# Design review: an antibody Fv against an exonuclease domain-containing protein

The target was an exonuclease domain-containing protein from Rhodobacterales.

Target sequence (possibly one domain of the protein): MTDLVFIDLEASSLSEDSWPIELGICWLDEREKLRTGSKLIKPHPSWPSSAWSDASQKIHRITLAELENADDATDVAKWAFEVLADALLVSDAVDFDQRWLNRLMDTTSSSRSLKLISVQEAARQCFSSDAMSMFFRAYARGHSTHRAADDALRVGQAWRAALRKERRALAKN

Starting Fv, with each chain numbered sequentially: VH: QVQLQESGPGLVKPSQTLSLTCSFSGFSLVFSSPSAGWIRQPSGKGLEWLAHIRSKGRKSYNPSLKSRLTISKDTSKNQVSLKITSVTAADTAVYFCARIMIYGVPFASWGQGTLVTVSS VL: DIQMTQSTSSLSASVGDRVTITCRASQSINNDLNWYQQKPGKAVKLLIYWASKLQSGVPSRFSGSGSGTDYTLTISSLQQEDFATYFCQQSRLGTLTFGQGTKLEIK

Co-folded model of the target and the binder:
Amino acid sequence: MTDLVFIDLEASSLSEDSWPIELGICWLDEREKLRTGSKLIKPHPSWPSSAWSDASQKIHRITLAELENADDATDVAKWAFEVLADALLVSDAVDFDQRWLNRLMDTTSSSRSLKLISVQEAARQCFSSDAMSMFFRAYARGHSTHRAADDALRVGQAWRAALRKERRALAKN
Amino acid sequence: QVQLQESGPGLVKPSQTLSLTCSFSGFSLVFSSPSAGWIRQPSGKGLEWLAHIRSKGRKSYNPSLKSRLTISKDTSKNQVSLKITSVTAADTAVYFCARIMIYGVPFASWGQGTLVTVSS
Amino acid sequence: DIQMTQSTSSLSASVGDRVTITCRASQSINNDLNWYQQKPGKAVKLLIYWASKLQSGVPSRFSGSGSGTDYTLTISSLQQEDFATYFCQQSRLGTLTFGQGTKLEIK
Repeated sequence: MTDLVFIDLEASSLSEDSWPIELGICWLDEREKLRTGSKLIKPHPSWPSSAWSDASQKIHRITLAELENADDATDVAKWAFEVLADALLVSDAVDFDQRWLNRLMDTTSSSRSLKLISVQEAARQCFSSDAMSMFFRAYARGHSTHRAADDALRVGQAWRAALRKERRALAKN
Repeated sequence: QVQLQESGPGLVKPSQTLSLTCSFSGFSLVFSSPSAGWIRQPSGKGLEWLAHIRSKGRKSYNPSLKSRLTISKDTSKNQVSLKITSVTAADTAVYFCARIMIYGVPFASWGQGTLVTVSS
Repeated sequence: DIQMTQSTSSLSASVGDRVTITCRASQSINNDLNWYQQKPGKAVKLLIYWASKLQSGVPSRFSGSGSGTDYTLTISSLQQEDFATYFCQQSRLGTLTFGQGTKLEIK
């Protein structure tokens, strides 16, 4: 079984030149408890300040002042590689999250990258059709708080429900 | 629930190679392969990280000891091993293996430790 | 190369006390800090990870706090089983260092 991490990013805006402001992760520990973590990201000097959106700020509620006190983008990128490189990284918004993650990783001098897959692809790889249906039903009942760790947790909660469904089906056979 | 057990020689002569093995037992649906690190503690002293190896085989070594260390794993046996070359009396310590929690917490579960004495 | 300092090597306290153990990093580690408990004859136990996250099975009287270079472990009401040596450890950027340890003893 592959190690799974559910990942979400918050960003300065939804524009094509937007940049990441928060990285959140969720995983299932050995006792099937959901664990989370997050890091705010100080804007890298190469990222355009014009890509900051007041509309997006009203949603995620992270201020530029908080970001100026956060860890440097390059240090967050190095941390993300150390923690995540050996895991299967799952996102419910791959097109946006992959772009923001790539922008974060590009702040390093290395050619290292972190590839995401969609929750649909991950569920197809891991679950029977019944467990996959459980995942999407449980996911639909959750809600976003618009913070990266909590939004990753929503995916993780649905995944745990599906995993337990799959395990029960296997035990009956 | 994952349990770790260190296995080592107890006594090693100076200049020889110290070989240690960590065996894993216990099951979890999220547990994919052994990921472990090695930490040592000389008598009456603090903890010193030596090396760790991750699920896909990526390795990290304490820079001050890197030239003498080799970490490896055998996923079919659920084992992680450490070799330390050219040992001296300074390598006398209790050696612990500890499981790396996959997502940023390196030492979630520890073995009981095994004493290794380097003496002529 | 990040050095971790626990300035207090030994601390005396009584059951029921609130106990605080401190740890300082030589540079900012952005909450990449873990706390461990060691008792003679027993496996080392992870208590807190990422500065403030409680590990599975650890009693809620344990908590972690801090940021930047300065971190604390707090035991809100000390129990008999809490007398042990406590180590902080940084996990920033793939290299790992431990503090020297703080031994918590019966007063």

All structures and binding outcomes described here were computed, and none was measured.

## 1. Heavy R54Y

Heavy R54Y, in CDR-H2, scored below the starting design and was dropped. It replaced a flexible, positive side chain with a neutral aromatic one. Neither design could be placed reliably on the target, so there were no contacts to explain the difference.

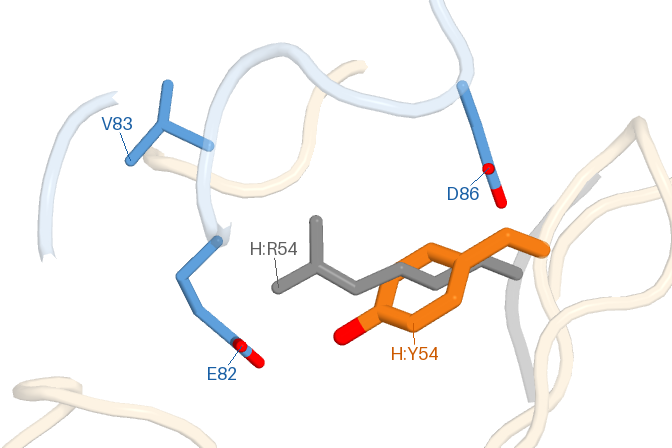
Heavy R54Y, with the old side chain in gray, the new one in orange, and target E82, V83 and D86 in blue. Here and below, any dashes link polar atoms that lie close in one sampled model; the text follows the consensus of the predictions, so the two can differ.

## 2. Heavy M101E

Heavy M101E, in CDR-H3, made predicted binding far stronger than that of the start, and this mutant became the best design so far. The Fv now had a well-defined position on the target, with heavy E101 lying against target D29. Neighboring carboxylates would ordinarily repel, so this contact did not explain the gain. The glutamate may have acted indirectly, through the shape or placement of the loop.

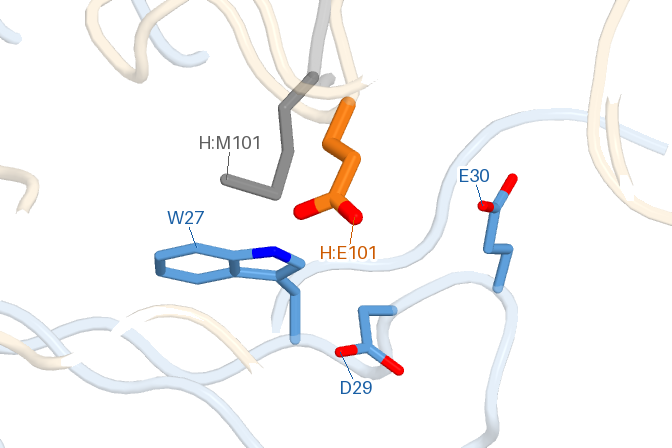
Heavy M101E, shown with target W27, D29 and E30.

## 3. Heavy L29N/Y103P

The calculation favored heavy L29N/Y103P over the best design so far, and both mutations were carried forward. In CDR-H1, heavy L29 had made no consistent contact, and N29 only grazed target T2. In CDR-H3, heavy Y103 had rested on target V83, whereas P103 also reached target V5 and W27. The hydrogen bond to target R35 passed from light S56 to light Y49.

Proline's compact, nonpolar ring plausibly suited this hydrophobic patch, where the target's strands meet a helix. Neither mutation was tested alone, however, so the credit could not be assigned.

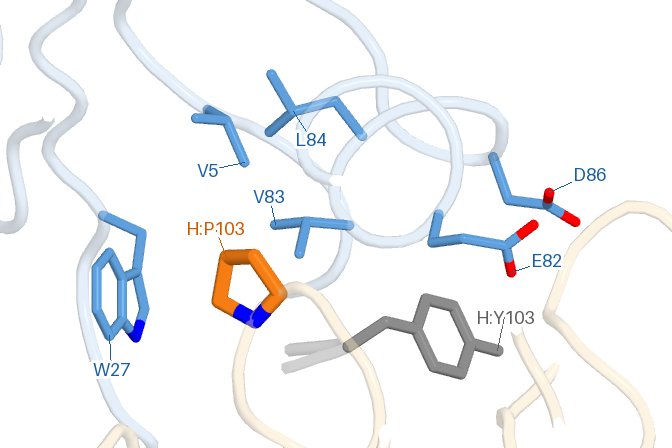
Heavy Y103P, shown with target V5, W27, E82, V83, L84 and D86.

## 4. Heavy F31N/R99N

Predicted binding was weaker with heavy F31N/R99N, and the pair was discarded. In CDR-H1, heavy F31 had only brushed target L4, while N31 formed a hydrogen bond to target D3. Heavy V105 also gained contact with target W27. However, the salt bridge from heavy R99 in CDR-H3 to target E30 disappeared, and the short, neutral N99 found no lasting partner. That loss may have outweighed the gains, though this mutant did not separate the two mutations.

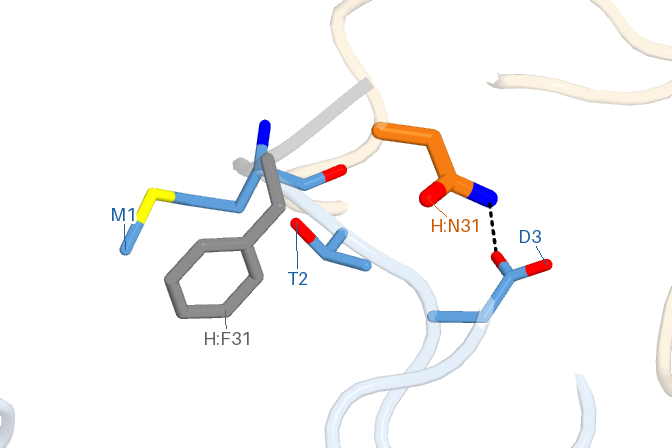
Heavy F31N, with the old binder laid onto the new pose, shown with target M1, T2 and D3.

## 5. Light N30S

Light N30S, in CDR-L1, scored about level with the best design so far and was not adopted. The backbone hydrogen bond to target K39 survived. Where asparagine had leaned against target D71, serine made hydrogen bonds to target K39 and D71. Either small polar side chain appeared to serve here.

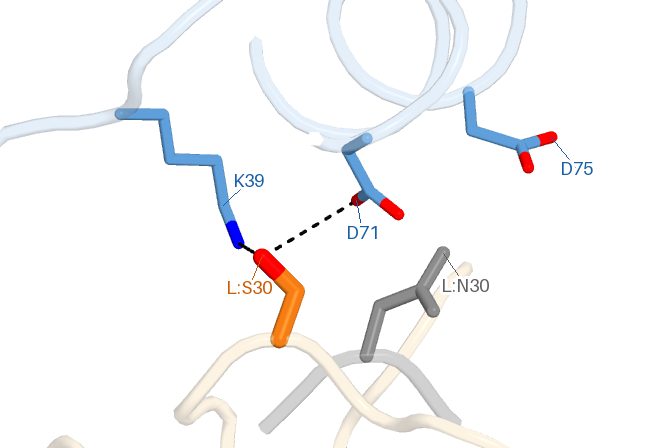
Light N30S, shown with target K39, D71 and D75.

## 6. Heavy R58Y

Heavy R58Y, in CDR-H2, was strongly disfavored by the calculation, so arginine stayed. Heavy R58 had formed salt bridges with target E82 and D86 while lying against D86. With tyrosine, the complex no longer had a dependable predicted arrangement. A neutral ring cannot replace those charge pairs, which suggested that they helped anchor the Fv.

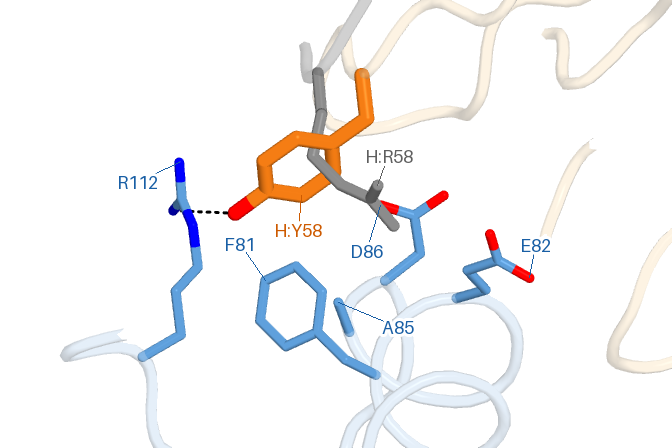
Heavy R58Y, shown with target F81, E82, A85, D86 and R112.

## 7. Heavy P103F/light Y49I

The double mutant heavy P103F/light Y49I scored far below the best design so far and was set aside. Heavy P103 had fitted against target V5, W27 and V83. Light Y49, a framework residue, had touched target W27 and hydrogen-bonded to target R35. The mutant's placement was too uncertain for new contacts to be read. Phenylalanine may have crowded the patch or loosened the loop, and isoleucine lacks tyrosine's ring and hydroxyl, so either or both could have been responsible.

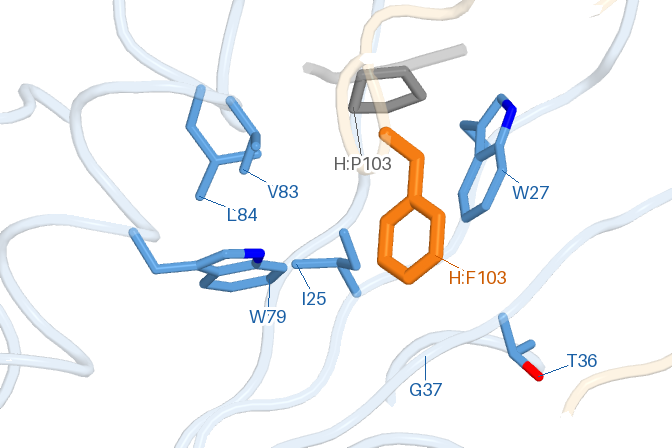
Heavy P103F, shown with target I25, W27, T36, G37, W79, V83 and L84.

## 8. Light G94R

With light G94R, in CDR-L3, predicted binding was far weaker, and glycine was retained. Light G94 had scarcely reached target E82. Arginine lay against that glutamate and formed a salt bridge with it, but also came close to the positive target R112. Repulsion, added bulk or the loss of glycine's backbone freedom may have cost more than the bridge returned.

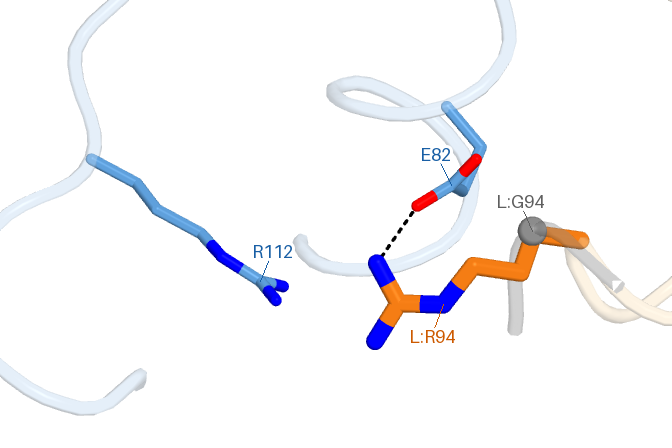
Light G94R, shown with target E82 and R112.

## 9. Heavy K56H

Heavy K56H, in CDR-H2, scored far below the best design so far and was not kept. Both lysine and histidine rested against target D86. Elsewhere, heavy R54 gained a hydrogen bond to the backbone of target E82, heavy R58 met target F81, and light R92 formed a salt bridge with target D71. The hydrogen bonds from light D32 to target W79 and from light Y49 to target R35 were lost.

Those losses may have mattered. Histidine is also mostly uncharged at neutral pH, so it probably complemented this acidic region less well than lysine.

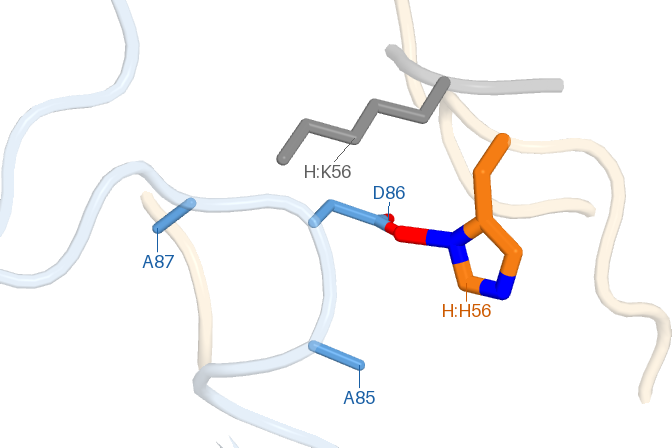
Heavy K56H, shown with target A85, D86 and A87.

## 10. Light D32Y

The calculation strongly disfavored light D32Y, in CDR-L1, leaving the best design so far unchanged. Aspartate had accepted a hydrogen bond from target W79. Tyrosine instead pressed against target K39 and W79, while heavy R54 gained a hydrogen bond to the backbone of target E82. The extra packing was apparently a poor exchange for a specific polar contact and a negative charge near the target's lysine.

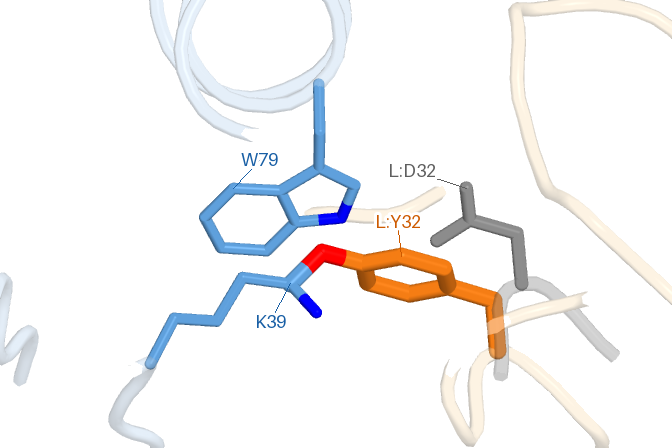
Light D32Y, shown with target K39 and W79.

## 11. Heavy E101Q

Heavy E101Q weakened predicted binding, so glutamate remained. Glutamine stayed against target D29 and removed the apparent charge conflict, and heavy R54 again bonded to the backbone of target E82. Yet heavy P103 lost contact with target V5, light W50 left target W27, and light Y49 lost its hydrogen bond to target R35. Glutamate had now scored above both methionine and glutamine, perhaps because it supported the surrounding interface.

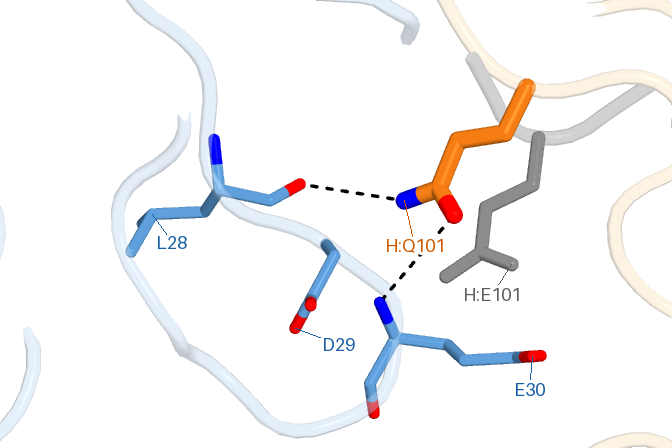
Heavy E101Q, shown with target L28, D29 and E30.

## 12. Heavy R99I

Heavy R99I scored below the best design so far and was dropped. The salt bridge to target E30 vanished, isoleucine made no consistent contact, and light W50 lost its packing against target W27. New contacts from heavy R54 and R58 to target E82, and from light R92 to target D71, did not compensate. Together with mutant 4, this suggested that a long, positive side chain mattered at heavy 99.

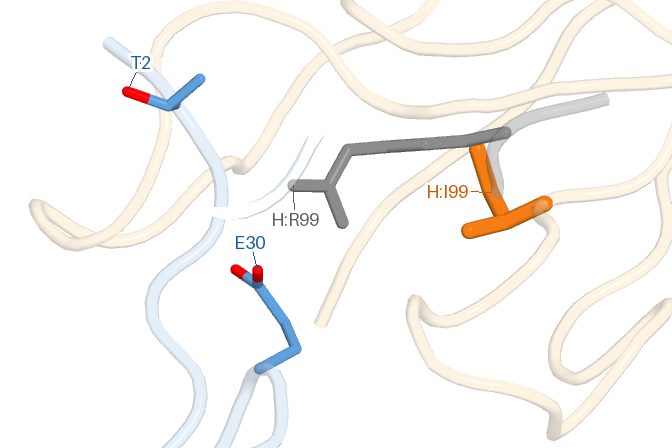
Heavy R99I, shown with target T2 and E30.

## 13. Light L93F

Predicted binding was stronger with light L93F, in CDR-L3, and this mutant became the best design so far. Leucine had contacted target K78. Phenylalanine kept that contact and extended to target D75, about a turn away on the same helix. The broader ring probably covered more of the helix surface, where even charged residues offer nonpolar carbon atoms for packing.

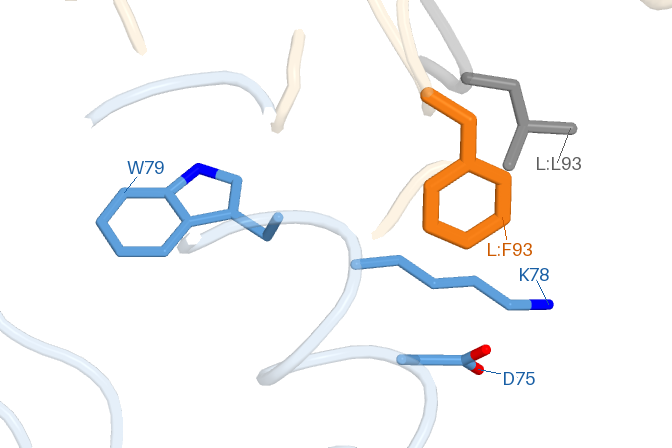
Light L93F, shown with target D75, K78 and W79.

## 14. Light N30S/F93I

Light N30S/F93I was disfavored relative to the best design so far, and neither mutation was kept. Light S30 preserved the hydrogen bonds to target K39 and D71 but lost asparagine's packing against D71. Light I93 touched target K78 without reaching target D75, much as leucine had. Since N30S alone had made little difference in an earlier background, loss of the aromatic ring was the likelier cause.

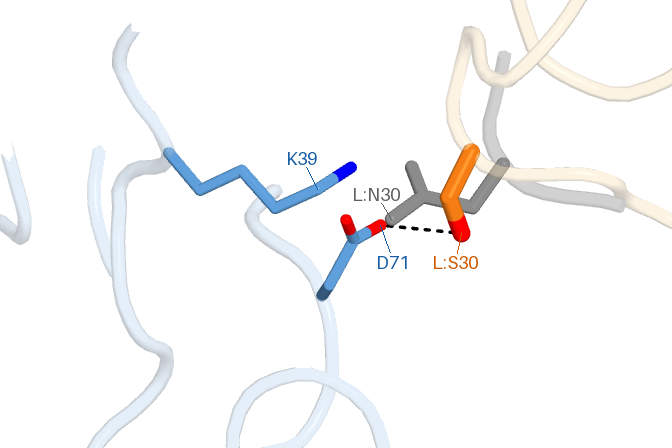
Light N30S, shown with target K39 and D71.

## The resulting design

Mutant 13 was the best overall. It carried heavy L29N/M101E/Y103P and light L93F, scored far above the start, and had a confidently predicted interface.

Final sequence: VH: QVQLQESGPGLVKPSQTLSLTCSFSGFSNVFSSPSAGWIRQPSGKGLEWLAHIRSKGRKSYNPSLKSRLTISKDTSKNQVSLKITSVTAADTAVYFCARIEIPGVPFASWGQGTLVTVSS VL: DIQMTQSTSSLSASVGDRVTITCRASQSINNDLNWYQQKPGKAVKLLIYWASKLQSGVPSRFSGSGSGTDYTLTISSLQQEDFATYFCQQSRFGTLTFGQGTKLEIK

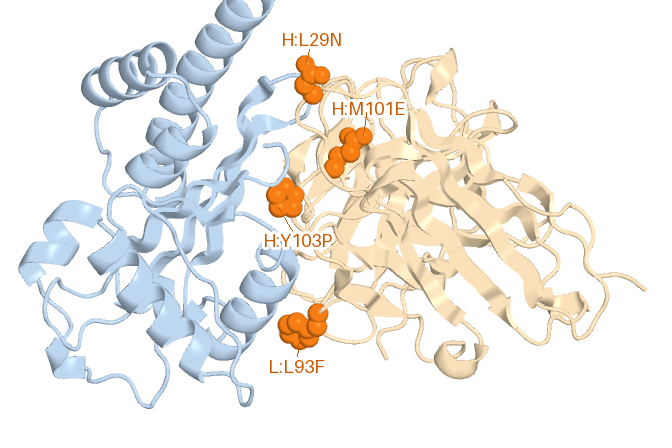
The whole final complex, with the target in pale blue, the binder in pale orange, and side chains that differ from the start as orange spheres.

## What this target wants from a binder

The predictions favored a hydrophobic center with charged and polar partners around it. Heavy P103 and light Y49 and W50 together covered target V5, I25, W27, W79 and V83, pointing to a compact residue at heavy 103 and aromatic rings on the light side. At light 93, phenylalanine was favored over aliphatic side chains against target D75 and K78.

The target's acidic sites were largely met by long, positive side chains: heavy R54, K56 and R58 at target E82 and D86, heavy R99 at target E30, and the untested light R92 at target D71 and D75. Small polar residues suited CDR-L1, where light 30 tolerated asparagine or serine and light D32 paired with target K39 and W79. Glutamate was favored at heavy 101, although its direct contact did not show why.

The calculations argued against removing the positive charges at heavy 56, 58 and 99, neutralizing heavy E101, replacing heavy P103 and light Y49 together, or placing tyrosine at light 32 or arginine at light 94. An added salt bridge or extra packing was no assurance of stronger predicted binding when it came at the expense of existing contacts or brought a like charge with it.